The target is glutaredoxin from Straboviridae.

Target sequence: MITIYGIPEEVGRCYSCKEAVRLCNEYGIEYKFIPVLYNTEDGFDYHRDTIISLAKLLNKQNLSIMYPQIFIDDKPVGGLSGLKSYIGDIYE

Starting nanobody, numbered sequentially along the chain: QVQLQESGGGLVQPGGSLRLSCAASGFTISTAVMSWVRQAPGEGREWVSSILPTTGTPYYADSVKGRFTIARDNVKNTLYLLMDSLKSDDTAVYYCARKDILYPGRYSSWGQGTQVTVSS

This is the structural model for those sequences.
Amino acid sequence: MITIYGIPEEVGRCYSCKEAVRLCNEYGIEYKFIPVLYNTEDGFDYHRDTIISLAKLLNKQNLSIMYPQIFIDDKPVGGLSGLKSYIGDIYE
Amino acid sequence: QVQLQESGGGLVQPGGSLRLSCAASGFTISTAVMSWVRQAPGEGREWVSSILPTTGTPYYADSVKGRFTIARDNVKNTLYLLMDSLKSDDTAVYYCARKDILYPGRYSSWGQGTQVTVSS
């Protein structure tokens, strides 16, 4: 089970978020996508509680987070490069 | 300590161009939603443009779309607003701001602003 915290396509383009999803589909890996931003009438805003929970999971003392943040079986692997490294170790 | 400092404003004729800069310190601008917000004399603050964390996806108010470009230089930790085809309606103080994660709809940090005046 892979969990991806990221910017959803309806809010904005996030290449690394899209590529992480694409790789999960390519290798038949079950995943969950959790958005950190949402659209508003005047623009967009943060999902506050989601980001607070994510910071706790990353053991961070602040909310300055780069996206996507990817978890494999509840263990953080960082962003897209961490996912690619995991996939390379398992499938190559 | 978070600090934002704008520069590059000035007096310009209609149809002219300006580039605004916002030097950021105390945080990495690529981790935050960064915005330009303007305030004309006697008016409320008006959102102009935003840039998303990481990917740098830009957003524009309808009034500036196609004329303004928001950009970010992660090496210099600096936000830019390239303004083209300026109109008298663009006259305002332009602020650089970092969107607040804890209080939706608010900004956690503001610069002091830079004046842009478009007059013939």
């Amino acid at each position: 089970m892979i969990t991806i915290y990221g910017i959803p396509e309806e809010v904005g383009r996030c290449y690394s978020c899209k590529e992480a999803v694409r790789l999960c589909n390519e290798y038949g890996i079950e995943y969950k996508f959790i958005p950190v931003l949402y659209n508003t009438e005047d623009g967009f805003d943060y999902h506050r509680d989601t980001i607070i929970s994510l910071a706790k999971l990353l053991n961070k003392q602040n909310l300055s987070i780069m996206y996507p943040q990817i978890f494999i079986d509840d263990k953080p692997v960082g962003g897209l490069s961490g996912l690619k490294s995991y996939i390379g170790d398992i499938y190559e | 300590q978070v600090q934002l400092q704008e520069s590059g404003g000035g007096l310009v004729q209609p149809g002219g161009s300006l580039r605004l800069s916002c030097a950021a310190s105390g945080f990495t601008i690529s981790t935050a939603v960064m915005s330009w917000v303007r305030q004309a004399p006697g008016e409320g603050r008006e959102w102009v443009s935003s840039i998303l964390p990481t990917t740098g996806t830009p957003y524009y108010a309808d009034s500036v779309k196609g004329r303004f470009t928001i950009a970010r230089d992660n090496v210099k930790n600096t936000l830019y607003l390239l303004m083209d085809s300026l109109k008298s309606d663009d006259t305002a103080v332009y602020y650089c701001a970092r969107k607040d994660i804890l209080y939706p709809g608010r900004y956690s940090s503001w610069g002091q602003g830079t004046q842009v005046t478009v007059s013939s």

All structures and outcomes here are computed predictions of the interface, and none has been tested by experiment.

## Design 1: V33→I

Binder residue V33, in CDR1, rests against target F44 and Y46 and makes a backbone hydrogen bond to Y46. With isoleucine here, the modelled interface improves, and this design becomes the parent sequence.

I33 keeps the same partners, and its extra carbon probably fills space beside the two aromatic rings. The gain comes even though binder K99 loses its salt bridge to target D45 and binder P104 loses contact with that aspartate.

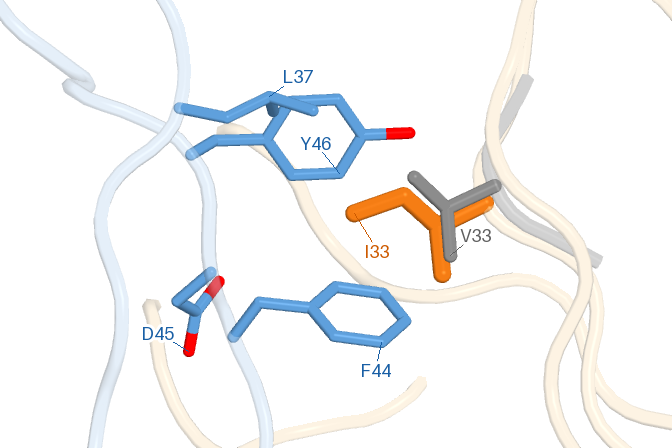
V33→I beside target F44 and Y46, with the old side chain in gray, the new one in orange and target residues in blue. Here and below, any dashes link polar atoms that lie close in one sampled model; some don't hold up in repeat predictions, and the text doesn't count them.

## Design 2: Y59→F

In CDR2, Y59 touches target F44 and hydrogen-bonds to the backbone of target V11. The modelled interface deteriorates when phenylalanine replaces it.

No reliable binding mode is predicted. A large ring at this position may need its hydroxyl to sit comfortably beside the polar backbone of the target loop.

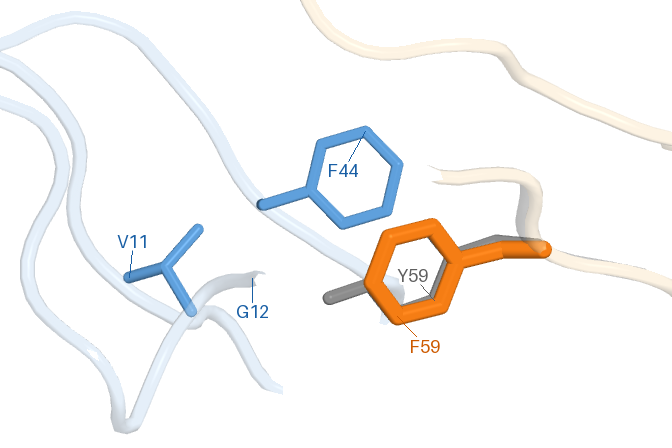
Y59→F near target V11, G12 and F44.

## Design 3: I33→L

Leucine replaces the isoleucine lying against target F44 and Y46, and the modelled interface deteriorates.

L33 keeps those contacts and the K99 salt bridge returns, but binder T55 loses its hydrogen bond to the backbone of target R13. Isoleucine branches nearer the main chain than leucine does, a shape that may fit this site better.

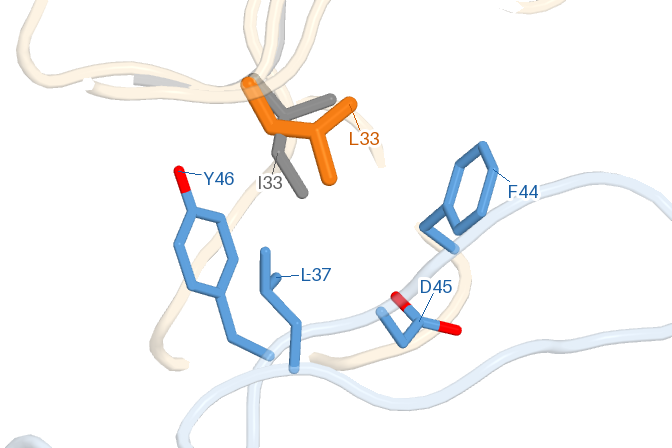
I33→L with target L37, F44, D45 and Y46.

## Design 4: I33→L and T55→S

The same leucine substitution beside target F44 and Y46 is paired with serine at T55, a CDR2 residue that touches target R13 and C14 and hydrogen-bonds to the R13 backbone. Relative to the parent sequence, the modelled interface deteriorates.

L33 holds its partners, while S55 keeps the hydrogen bond and C14 but no longer packs against R13. Binder T54 gains contact with target Y67, and binder K99 and P104 regain their interactions with target D45. Since leucine alone is unfavorable, the effect of serine is unclear.

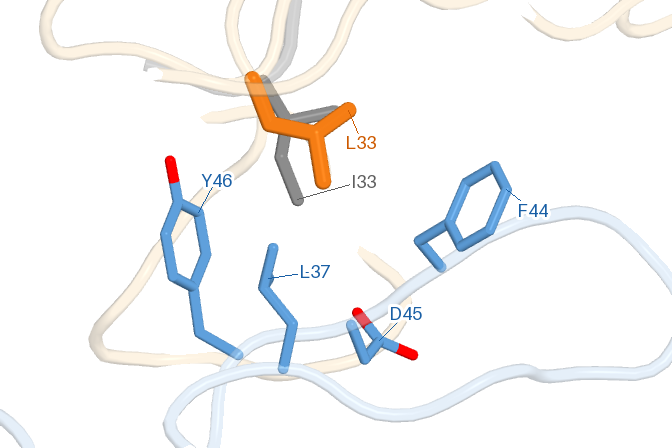
The I33→L substitution of this pair, beside target F44 and Y46.

## Design 5: S50→Y and P104→D

S50 in CDR2 sits against target F44, and P104 in CDR3 against target R48. With both replaced, the modelled interface deteriorates sharply.

The nanobody has no dependable placement. Tyrosine may be too large for the space beside F44, or losing proline may loosen CDR3, but the two effects cannot be separated.

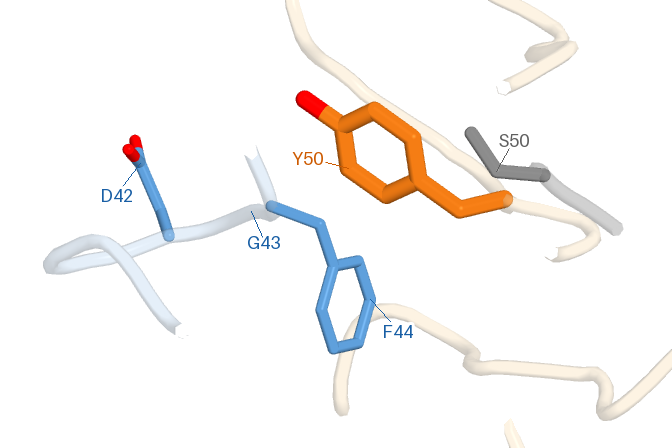
S50→Y near target D42, G43 and F44.

## Design 6: T55→Q and P104→K

Longer side chains replace T55, which contacts target R13 and C14, and P104, which contacts target R48. The modelled interface deteriorates.

Q55 now lies against target M66 and hydrogen-bonds to the backbone of target Y67, while K104 only grazes R48. The backbone hydrogen bond from binder L102 to R48 gives way to bonds from I101 and Y103, and binder T31 leaves target I65 and M66. These scattered changes suggest that the binder shifts into a poorer fit.

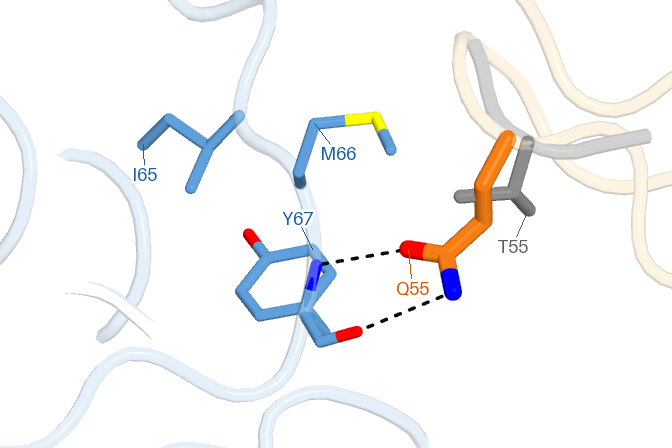
T55→Q near target I65, M66 and Y67, with the old binder laid onto the new pose.

## Design 7: T54→W

T54 in CDR2 touches target M66 and hydrogen-bonds to the backbone of target Y67. On substitution with tryptophan, the modelled interface deteriorates.

The prediction settles on no trustworthy arrangement. The likeliest difficulty is fitting a bulky indole ring where a small polar side chain approaches the target backbone.

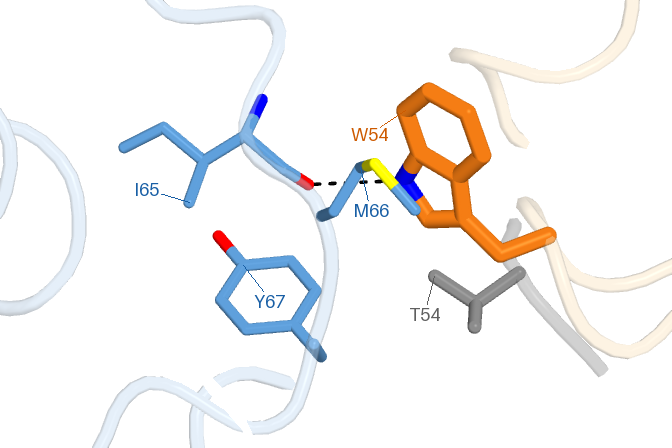
T54→W beside target I65, M66 and Y67.

## Design 8: I33→W and L102→Y

Aromatic residues replace I33, beside target F44 and Y46, and L102 in CDR3, which touches target I52 and L63 and bonds through its backbone to target R48. The modelled interface deteriorates greatly.

No convincing complex emerges. Position 33 is sensitive even to leucine, so crowding by tryptophan is plausible, though the tyrosine may contribute.

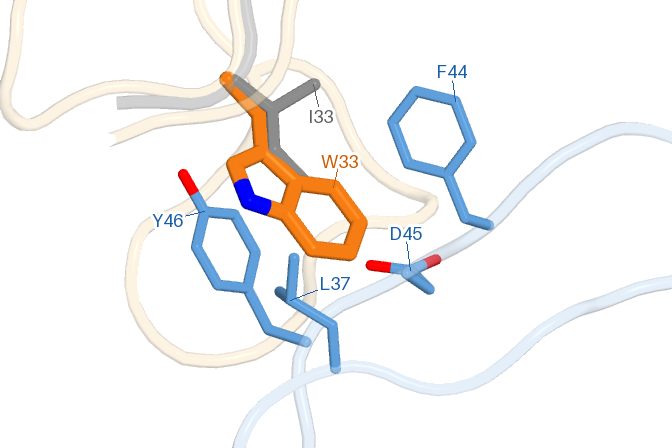
I33→W near target F44 and Y46, with the variant laid onto the earlier design's pose.

## Design 9: I33→L and T54→I

This design alters I33, against target F44 and Y46, together with T54, against target M66 and the Y67 backbone. The result is a large deterioration of the modelled interface.

The binder's position becomes uncertain. Because L33 alone still gives a defined complex, isoleucine at 54 probably adds to the damage, perhaps by pressing a larger nonpolar group against the target backbone.

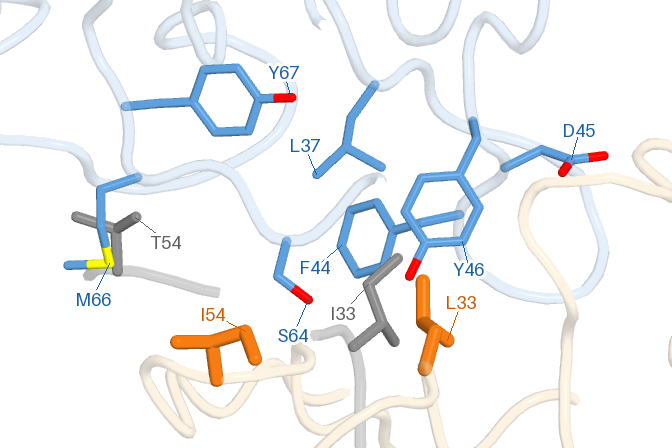
I33→L and T54→I with target F44, Y46, M66 and Y67.

## Design 10: G105→R

G105 in CDR3 makes a backbone hydrogen bond to target D45. With arginine in its place, the modelled interface deteriorates severely.

Although target D42 and D45 offer negative charge nearby, no reliable pose results. Glycine probably permits a close approach or a loop conformation that arginine cannot match.

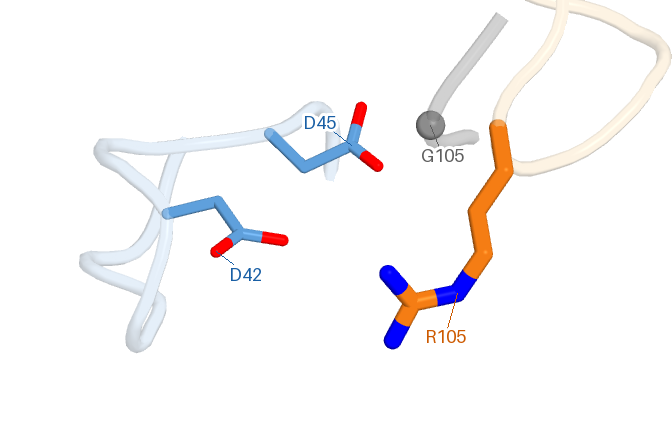
G105→R near target D42 and D45.

## Design 11: T55→F and L102→D

Phenylalanine replaces T55 at target R13 and C14, and aspartate replaces L102 at target I52 and L63. The modelled interface deteriorates markedly.

The complex is too uncertain for contacts to be read. Either substitution could be responsible, since one exchanges a small hydrogen-bonding group for a ring and the other brings a charge to a hydrophobic patch.

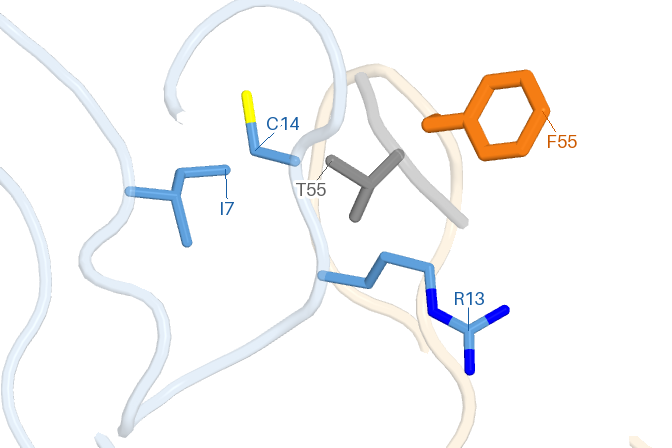
T55→F beside target I7, R13 and C14.

## Design 12: T31→D and Y59→T

T31 in CDR1 lies along target S64, I65 and M66, while Y59 touches target F44 and bonds to the V11 backbone. With both substitutions, the modelled interface improves, and the pair joins I33 in the parent sequence.

D31 only brushes target Y46, S64 and M66, and T59 sits against target G43 and F44. Binder framework residue W47 now meets target D42 and G43 and hydrogen-bonds to the D42 backbone. Meanwhile, binder S30 and T54 leave M66, and T54 loses its bond to target Y67. A smaller residue at 59 may let the framework approach, outweighing the lost bonds, but neither substitution is tested alone.

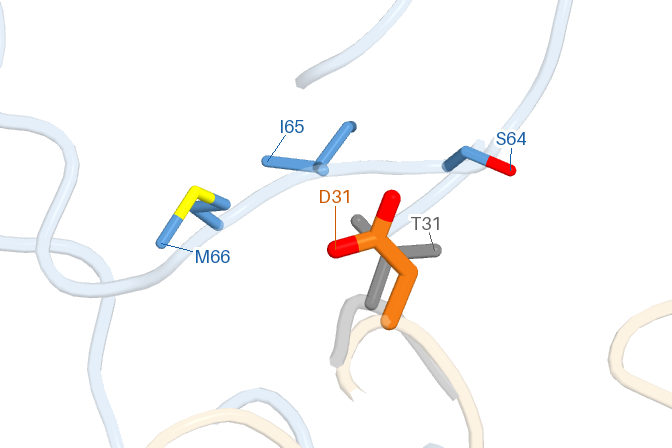
T31→D near target S64, I65 and M66.

## Design 13: I29→F

I29 in CDR1 has no persistent contact with the target. When it becomes phenylalanine, the modelled interface improves greatly, and F29 is carried into the parent sequence.

F29 makes no lasting target contact either, and binder P53 loses contact with target L37, so the contacts do not explain the gain. One possibility is that the ring packs within the nanobody and steadies CDR1.

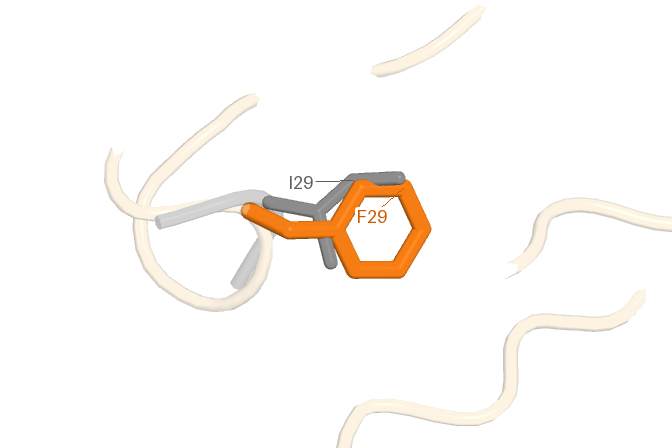
I29→F, with no target residue close enough to be drawn.

## Design 14: L102→Y

Tyrosine is now the only substitution, replacing the leucine that touches target I52 and L63 and bonds through its backbone to target R48. The modelled interface deteriorates.

Y102 keeps the hydrogen bond and L63 but loses I52, and binder L52 separates from target L37. The flat, polar-tipped ring seems to match this aliphatic patch less well than leucine.

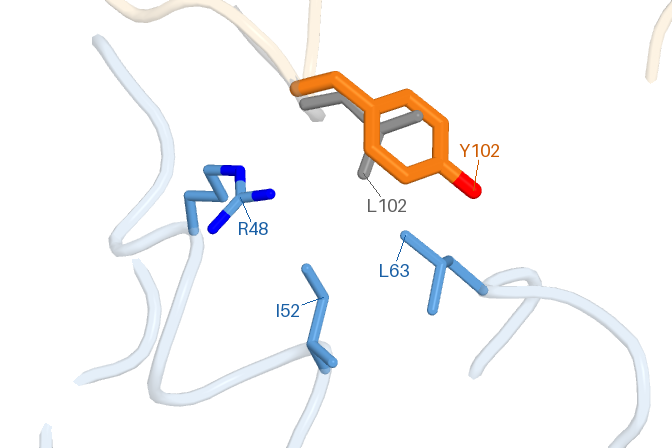
L102→Y with target R48, I52 and L63.

## Design 15: I101→P

I101 in CDR3 nestles among target Y46, I51 and L63. Proline here causes the modelled interface to deteriorate steeply.

P101 still touches Y46 and L63 but misses I51, and binder I33 loses its backbone hydrogen bond to Y46. Proline's shorter reach and constrained backbone probably leave the site underfilled and disturb its surroundings.

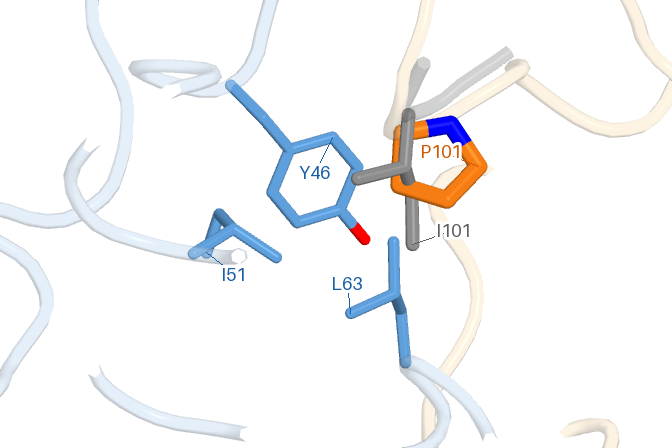
I101→P among target Y46, I51 and L63.

## Design 16: S50→D and T57→I

In CDR2, S50 touches target F44, while T57 touches target G12 and hydrogen-bonds to the R13 backbone. After both are replaced, the modelled interface deteriorates substantially.

D50 contacts target G43 and F44 and bonds to the F44 backbone, and I57 touches G12 and R13 without a hydrogen bond. Binder K99 abandons target D45, salt bridge included, for the F44 backbone, and binder L52 loses target L37. The new charge may divert K99, and the missing hydroxyl at 57 may add a separate cost.

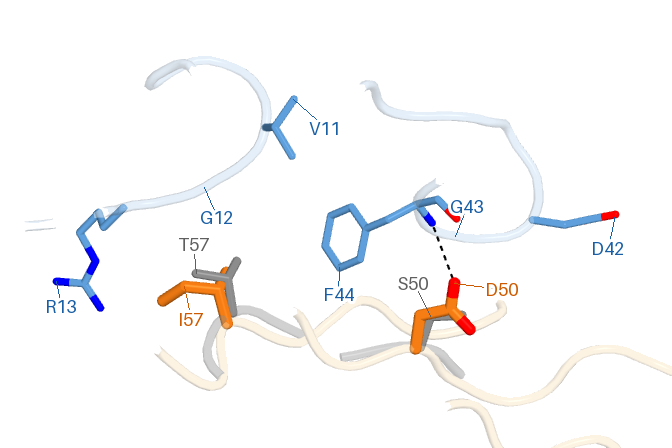
S50→D and T57→I near target G12, R13, G43 and F44.

## What the target wants from a binder

Design 13 is the best overall. It carries I29→F, T31→D, V33→I and Y59→T, and its modelled interface is confidently predicted and greatly improved over the start.

Final sequence: QVQLQESGGGLVQPGGSLRLSCAASGFTFSDAIMSWVRQAPGEGREWVSSILPTTGTPTYADSVKGRFTIARDNVKNTLYLLMDSLKSDDTAVYYCARKDILYPGRYSSWGQGTQVTVSS

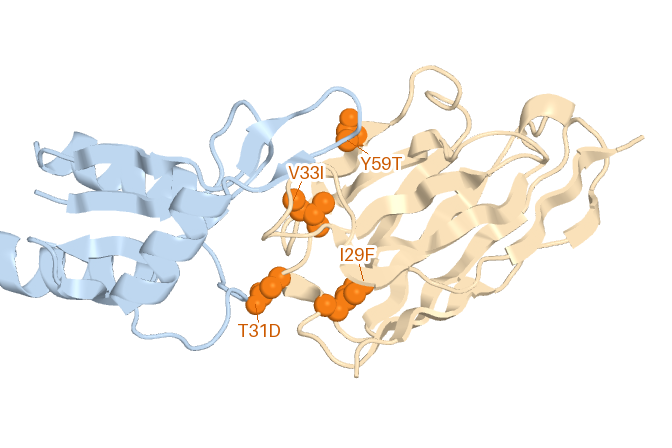
The final complex, with the target in pale blue, the binder in pale orange and side chains that differ from the start as orange spheres.

The predictions favor branched aliphatic side chains on the target's hydrophobic surface. Binder I33 covers target F44 and Y46, binder L52 meets V11, L37 and F44, binder I101 reaches Y46, I51 and L63, and binder L102 covers I52 and L63.

Around this core, they favor small polar residues. Binder T55 and T57 hydrogen-bond to the target's R13 backbone, binder S50 and T59 sit against target F44, and binder D31 bonds to target S64 in the final model, although D31 and T59 are supported only as a pair. Binder W47 rests on target D42 and G43, while target D45 takes a salt bridge from K99, packing from P104 and a backbone hydrogen bond from G105. Away from the contact surface, phenylalanine is preferred at binder position 29.

The predictions disfavor leucine at binder position 33, tryptophan at 54, phenylalanine at 59, proline at 101, tyrosine at 102 and arginine at 105. With less certainty, because the substitutions come in pairs, they also argue against larger residues at 50, 55 and 57 and charged ones at 50, 102 and 104.